A phenylalanine on a helix of the YCII-related domain-containing protein stood at the centre of the binding site, with aromatic and basic side chains of a nanobody gathered around its ring. All structures and effects described here were computed, not measured, each effect coming from a model's assessment of a predicted interface.

Target sequence: MKFMTLVKSPEPAPIEGPPQALFDAIMRLGAEAEAAGVLVEQGGLLPTGKGALMMVDPKGNISTIDGPFSETKEVIGGYAIYNVASREDILYWSRRFAQLHVDHWPGFAFTIEIRQMFYQAQGEGK

Starting nanobody: QLQLVESGGGLVQAGGSLRLSCTASGSAHVMGWFRQGPGKEREFVAVIIVSSGSTYYVDSVKGRFTISRDNAKNTLYLQMNSLKSEDTAVYYCAAEFSYLGKLRDYWGKGTRVTVSS

In silico complex, binder last:
């Protein structure tokens, strides 16, 4: 079962960014997940000032707004893709990721959106 | 906290081979090797994108050096074949990780490679 996790928080982030201890802890958890064979990919996203919104309205008009995303309350700042045996497994890994923020960055509020992806196993078609 | 520890450097004759290792205490998005020769600036050697396995090399080492990573051990390798005197340098392991719009680079202390004629 493949899941995408999306880390969502308000922008701007605190000026100093995540504490060093949190970076190190996230990287250690990532190494553990790789060794367990469950981490497919993880990544950070640059601030929305480096991004854009491309919008389509119901009439088919297309418009683009360069970042930063001033009208958005939460933005995606990180993601991961996991390949796990069950829903319980992704909740386990996601809880551990969340706990690192509690331990190393107390007071930082955020959301992990956890979404199952369409299944694309090796040897399976579309 | 995150540590990168290089090993495998040494003295080797021209035409010889060495394998460098770098043990990382955590997972990164990008890992690579840089080198600094005597009296020279540090230069890029090779990089691997952890998620895709894609690799890139400086032209002077293409076909001679191979970068690879053991995901389970968090260990980066540089296989160096057909060594030349101009490959003499201190070799540094590097890693890059980003989160919430911030980027951090990590560097090892280096391992010395000396290629004699």
């Amino acid at each position: 079962m493949k899941f995408m996790t999306l880390v969502k928080s308000p922008e701007p982030a605190p000026i100093e960014g995540p504490p060093q201890a949190l970076f190190d802890a996230i990287m250690r958890l990532g190494a553990e997940a790789e060794a367990a064979g469950v981490l497919v990919e993880q990544g950070g996203l640059l601030p929305t000032g480096k991004g854009a919104l491309m919008m389509v309205d119901p009439k088919g008009n297309i418009s683009t707004i360069d970042g930063p995303f001033s009208e958005t309350k939460e933005v995606i700042g990180g993601y991961a893709i996991y390949n796990v045996a069950s829903r319980e497994d992704i909740l386990y890994w996601s809880r551990r990721f969340a706990q690192l923020h509690v331990d190393h960055w107390p007071g930082f509020a955020f959301t992990i959106e956890i979404r199952q992806m369409f299944y694309q196993a090796q040897g399976e078609g579309k | 906290q995150l540590q990168l520890v290089e090993s495998g450097g040494g003295l080797v004759q021209a035409g010889g081979s060495l394998r460098l290792s770098c043990t990382a205490s955590g997972s990164a998005h990008v890992m690579g090797w840089f080198r600094q020769g005597p009296g020279k600036e540090r230069e890029f050697v090779a990089v691997i994108i952890v998620s895709s396995g894609s690799t890139y090399y400086v032209d002077s080492v293409k076909g001679r050096f191979t970068i690879s990573r053991d995901n389970a051990k968090n260990t980066l390798y540089l296989q160096m074949n057909s060594l030349k005197s101009e490959d003499t340098a201190v070799y540094y392991c590097a890693a890059e990780f980003s989160y919430l719009g911030k980027l951090r680079d990590y560097w090892g202390k280096g391992t010395r490679v000396t290629v004699s004629s």

Residues are numbered sequentially along each chain, without an antibody numbering scheme. The target's central ring, Phe23, shared its helix with Gln20, Ile26 and Met27. The nanobody met this helix and the neighbouring strands and loops mainly through its third binding loop, around residues 97 to 106, with further contacts from its first loop and framework.

The first trial made the mutation Arg104Ser. In the starting nanobody, this arginine lay against target Gln20 and Phe23 and formed a hydrogen bond with the glutamine. The mutation was predicted to destabilize the complex greatly, and the starting design remained the current lead. The variant could not be placed reliably on the target. Serine was probably too short to reach the polar partner or cover the adjacent ring.

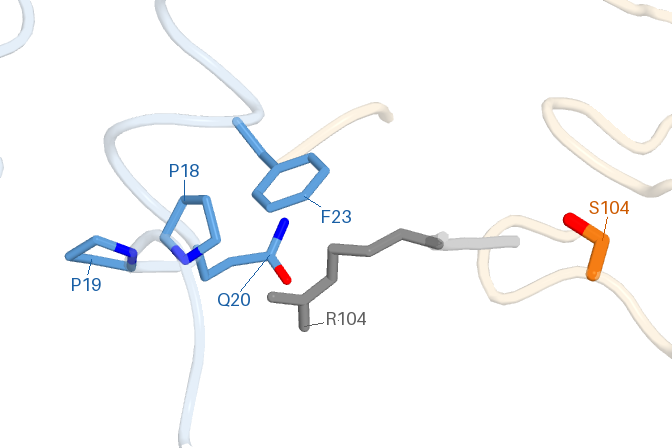
Arg104Ser overlaid on the earlier pose near target Gln20 and Phe23, with the old side chain in gray, the new one in orange and target residues in blue. These views use one predicted model apiece and draw its polar contacts as dashes; only those that persist from model to model count as bonds in the text.

Tyr106Ser replaced a binder tyrosine that also hydrogen-bonded to target Gln20 and rested on Met27. The modelled interaction became much weaker, and the mutation was dropped. No dependable binding geometry emerged. Although serine kept a hydroxyl group, it lacked the ring that presumably held that group within reach and supplied a nonpolar face for the methionine.

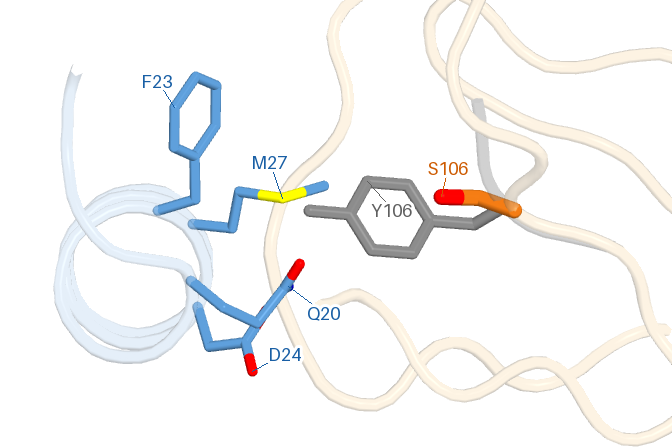
Tyr106Ser superimposed on the earlier pose, with target Gln20, Phe23, Asp24 and Met27.

In the first binding loop, His29Asn exchanged a histidine that leaned on target Gln42 and Gly43. This was predicted to stabilize the complex, and the variant became the current lead. Asn29 formed a hydrogen bond to the backbone of target Gln42. Nearby, binder Ser98 gained hydrogen bonds to the backbone of target Gly44 and binder Tyr99 reached target Gly78, while binder Arg104 stopped packing against Gln20. The smaller amide may have let the loops settle closer to an exposed stretch of target backbone.

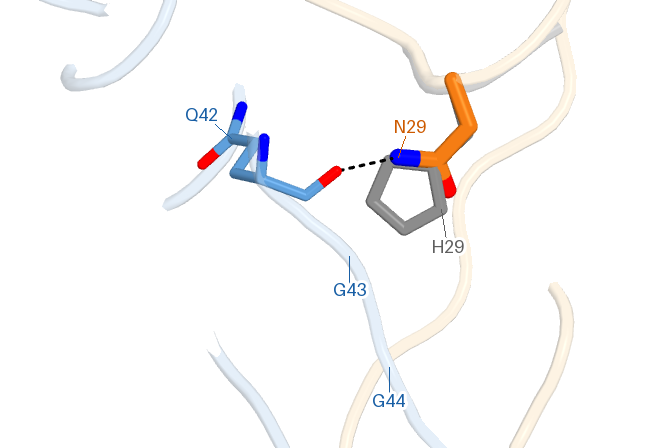
His29Asn beside target Gln42, Gly43 and Gly44.

The next trial was Leu100Lys. The leucine sat among target Pro18, Gly77, Trp105 and Phe108, its backbone hydrogen-bonded to that of Gly77. A large destabilization was predicted, so leucine stayed. The nanobody adopted a different pose, in which Lys100 had no consistent partner on the target. A charged amine is costly to remove from water, and this largely nonpolar pocket probably offered little in return.

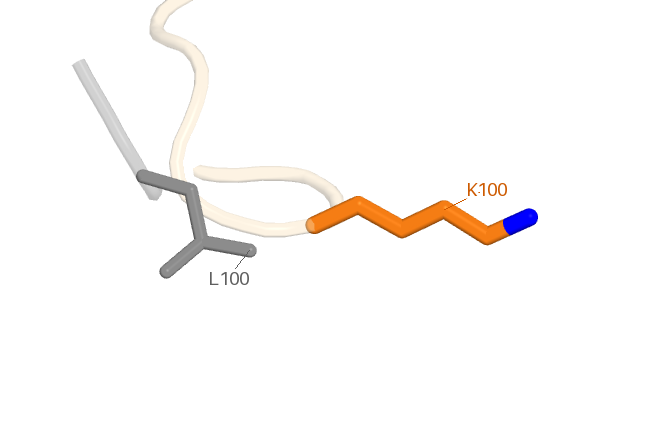
Leu100Lys, with the previous binder overlaid on the new pose and no target residue near enough to draw.

Tyr99Glu altered a binder residue whose ring was surrounded by target Val7, Pro18, Phe23, Ile26, Gly78, Phe97 and His101, and which hydrogen-bonded to that histidine. With glutamate, the modelled interaction was far weaker than in the current lead, and the prediction settled on no trustworthy pose. The likely cause was the loss of a closely fitted ring, compounded by a negative charge in hydrophobic surroundings.

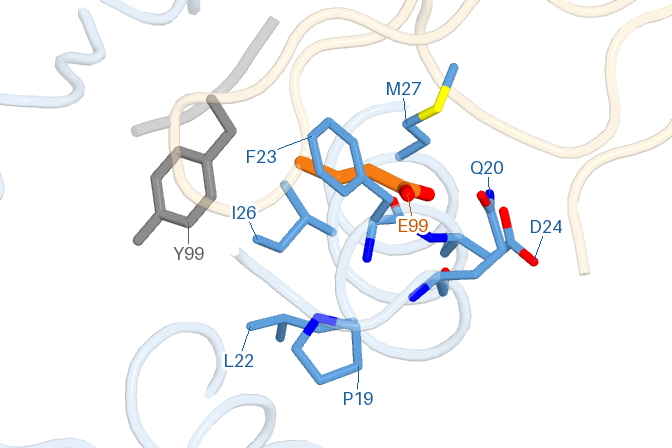
Tyr99Glu laid onto the earlier pose, near target Leu22, Phe23, Ile26 and Met27.

Gly101Val added a side chain where the binder had made a backbone-to-backbone hydrogen bond with target Leu45. It was predicted to destabilize the complex severely and was not kept. The variant's position on the target was uncertain. Glycine permits close approaches and backbone angles that a branched residue resists, so valine may have crowded the target or distorted the loop.

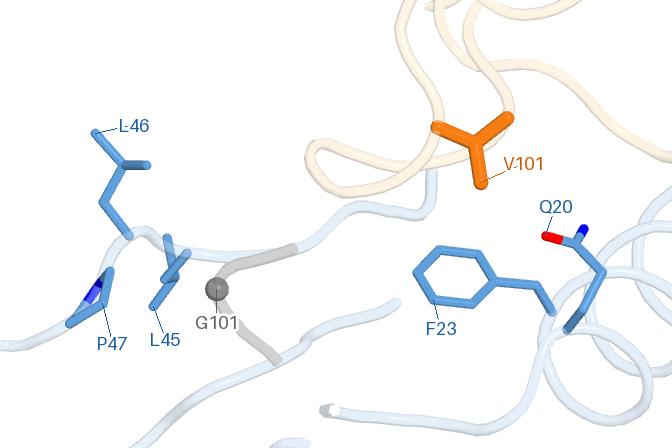
Gly101Val on the earlier pose, with target Phe23, Leu45, Leu46 and Pro47.

Ser98Tyr changed the binder serine that hydrogen-bonded to the backbone of target Gly44 through both its side chain and its main chain. The modelled interaction grew stronger, and the mutation joined His29Asn in the current lead. Tyr98 lay across target Gly44, Leu45 and Leu46 and hydrogen-bonded to the backbone of Leu45. Binder Asn29 lost its hydrogen bond to target Gln42, binder Phe97 its packing on that residue, and Tyr99 its contact with target Gly78. Broader coverage of the target loop, with a polar anchor retained, apparently outweighed these losses.

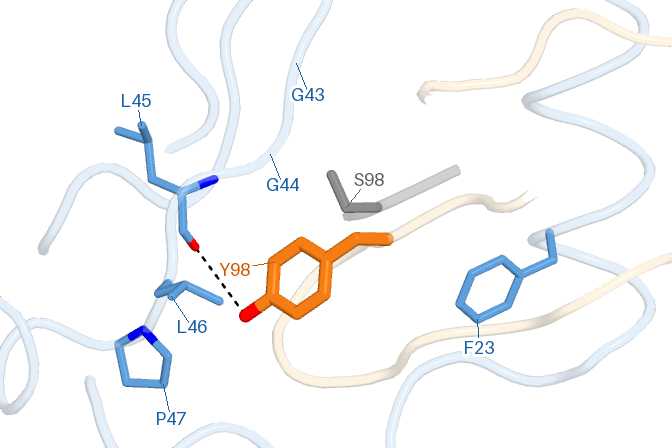
Ser98Tyr with target Phe23 and the stretch from Gly43 to Pro47.

Leu100Ile substituted an isomer for the leucine that contacted target Pro18, Gly77, Trp105 and Phe108. The complex was predicted to be strongly destabilized, leaving the current lead unchanged. Ile100 held no persistent contact with the target, and binder Tyr98 no longer packed against target Leu45. Taken with the lysine result, this suggested that the pocket needed leucine's shape as well as its nonpolar character. Isoleucine branches closer to the backbone and so puts its bulk elsewhere.

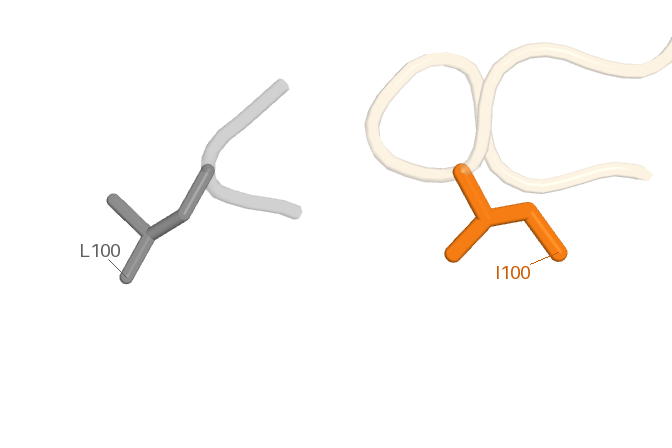
Leu100Ile, with the previous binder superimposed on the new pose and no target residue within drawing range.

Tyr99Phe removed only the hydroxyl from the tyrosine that hydrogen-bonded to target His101 and nestled against Pro18, Phe23, Ile26 and the target's Phe97. The modelled interaction weakened sharply, and tyrosine was retained. No reliable arrangement of the two proteins was found. Since the ring was preserved, the hydroxyl and its bond to the histidine appeared to matter in their own right.

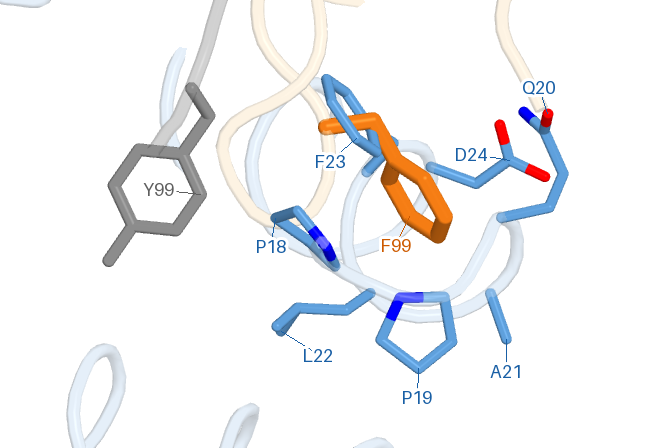
Tyr99Phe overlaid on the earlier pose, alongside target Pro18 through Asp24.

Ser27Leu involved a first-loop serine that touched target Gly30 and Ala31, hydrogen-bonded to Glu34 and Gln42, and made a backbone hydrogen bond with Met27. Leucine was predicted to stabilize the complex and was carried into the current lead. It preserved the backbone bond and the contacts with Gly30 and Ala31, and packed against Glu34 instead of bonding to it. The small glycine and alanine probably left room on the target helix for a larger nonpolar group, whereas the serine's hydrogen bonds may have gained little over bonds to water.

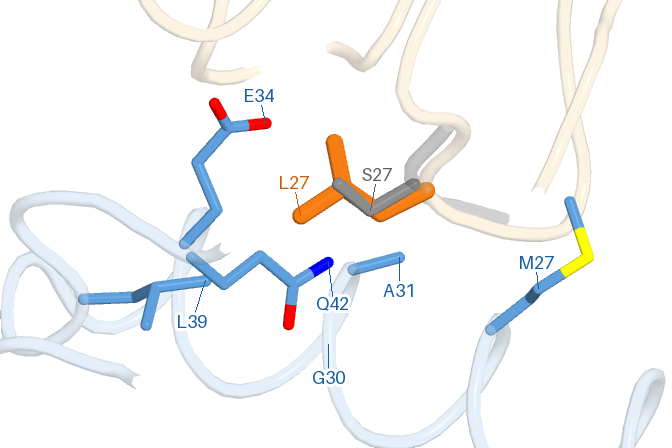
Ser27Leu among target Met27, Gly30, Ala31, Glu34, Leu39 and Gln42.

Tyr99Trp enlarged the ring held between target Val7, Pro18, Phe23, Ile26 and Phe97, where tyrosine bonded to His101. The result was a much weaker modelled interaction, and the variant was set aside. It had no well-defined pose. Tryptophan can donate a hydrogen bond, but its wider ring and differently placed donor probably could not reproduce the tyrosine's fit.

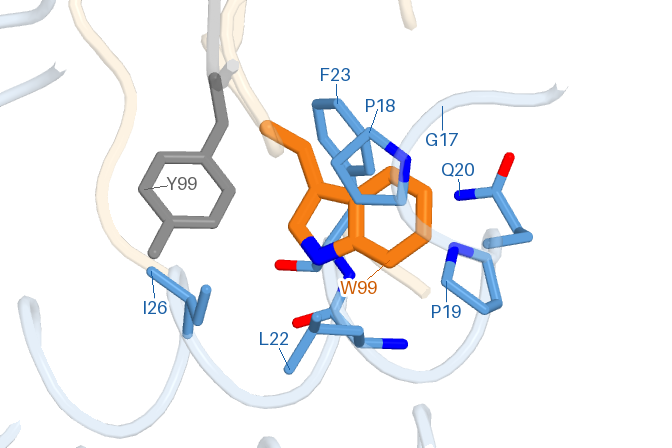
Tyr99Trp placed on the earlier pose, with target Pro18, Leu22, Phe23 and Ile26.

Phe97Met concerned the binder's own Phe97, which covered target Phe23, Ile26 and Met27. Predicted stability was essentially unchanged, and the current lead kept phenylalanine. Met97 still contacted Phe23 and Met27, though not Ile26. A flexible hydrophobic chain seemed able to stand in for a ring on this part of the helix.

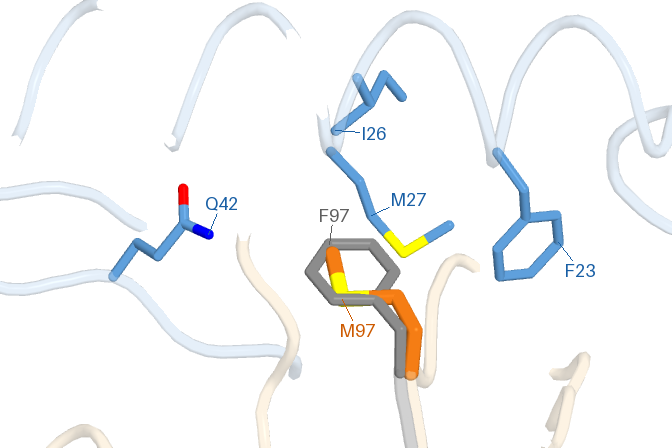
Phe97Met with target Phe23, Ile26, Met27 and Gln42.

Lys102Tyr replaced a binder lysine that, in the current lead, rested against target Phe23. The modelled interaction got weaker, so lysine remained. Tyr102 contacted target Ala13, Gly17 and Pro18 and hydrogen-bonded to the backbone of Pro14. The binder's N-terminal backbone also switched its hydrogen bonding from target Arg28 to Asp24, and binder Arg104 lost its packing on target Gln20. The new loop contacts may not have repaid the move away from Phe23, although the contacts alone did not settle the cause.

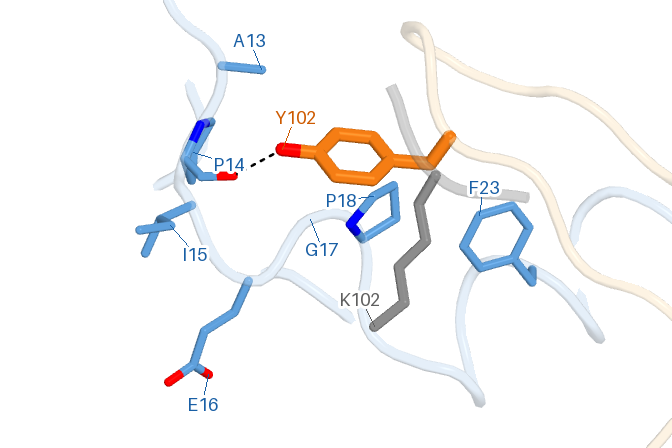
Lys102Tyr with target Phe23 and the stretch from Ala13 to Pro18.

Tyr99Leu put an aliphatic side chain in place of the ring that bonded to target His101 and filled the pocket beside Phe23 and Ile26. It was predicted to destabilize the complex greatly and was discarded. The variant could not be positioned with any certainty. Together, glutamate, phenylalanine, tryptophan and leucine suggested that this pocket required both a ring of tyrosine's size and a hydroxyl at its tip.

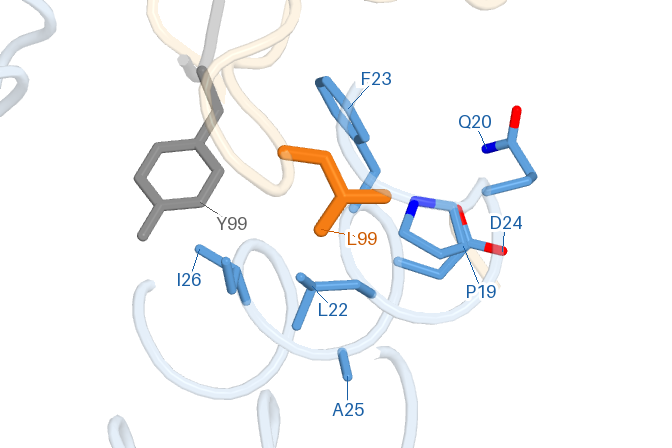
Tyr99Leu superimposed on the earlier pose, near target Gln20, Leu22, Phe23 and Ile26.

Arg104Phe exchanged an arginine that by then hydrogen-bonded to target Gln20 and the backbone of Pro18 while lying against Gln20 and Phe23. The modelled interaction became far weaker, and arginine was kept. Phe104 touched only Pro18, and the pose shifted. Binder Tyr98 reached target Pro47, but binder Leu27 lost its backbone bond to Met27 and its contact with Gly30, and binder Gln1 parted from target Arg28. As with serine, the replacement probably failed to combine reach with hydrogen bonding.

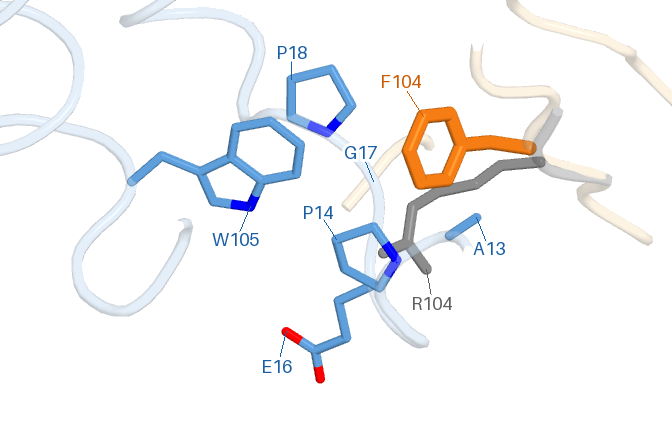
Arg104Phe, with the previous binder laid onto the new pose, near target Ala13, Gly17, Pro18 and Trp105.

Ala28Tyr enlarged a first-loop alanine that only grazed target Met27. The mutation was predicted to destabilize the complex and was not adopted. Tyr28 did pack against Met27, and binder Leu2 gained contacts with target Asp24 and Arg28. These added contacts did not explain the result, though the bulky ring may have strained the loop.

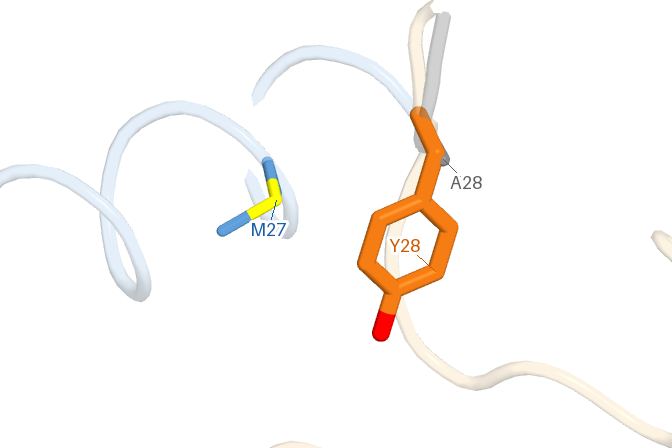
Ala28Tyr next to target Met27.

The best design overall was Ser27Leu/His29Asn/Ser98Tyr. Its interface was predicted with confidence, and its modelled interaction was much stronger than that of the starting nanobody.

Final sequence: QLQLVESGGGLVQAGGSLRLSCTASGLANVMGWFRQGPGKEREFVAVIIVSSGSTYYVDSVKGRFTISRDNAKNTLYLQMNSLKSEDTAVYYCAAEFYYLGKLRDYWGKGTRVTVSS

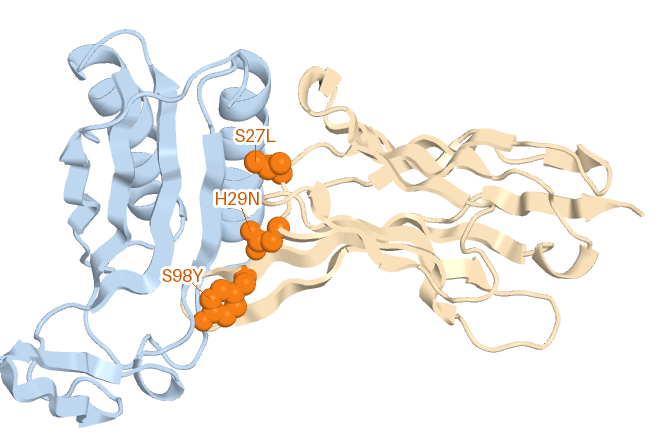
The whole final complex, with the target in pale blue, the binder in pale orange and the side chains of Ser27Leu/His29Asn/Ser98Tyr as orange spheres.

Against this target, the predictions favored a closely fitted third loop. It carried tyrosine at binder position 99, between target Phe23 and His101, leucine at 100, against target Trp105 and Phe108, and glycine at 101. Binder Arg104 and Tyr106 supplied long side chains that could hydrogen-bond to target Gln20 while covering the helix. Binder position 97 accepted either phenylalanine or methionine, and position 102 did better with lysine than with tyrosine.

Around this core, the predictions favored leucine at binder position 27, over target Gly30 and Ala31, and tyrosine at 98, along target Gly44 to Leu46. Asparagine was preferred to histidine at binder position 29, although its hydrogen bond did not persist. They disfavored charges in the nonpolar pockets, shortened side chains beside target Gln20, and aromatic rings at binder positions 28, 102 and 104. At binder positions 99 and 100, even close chemical relatives were predicted to be poor substitutes.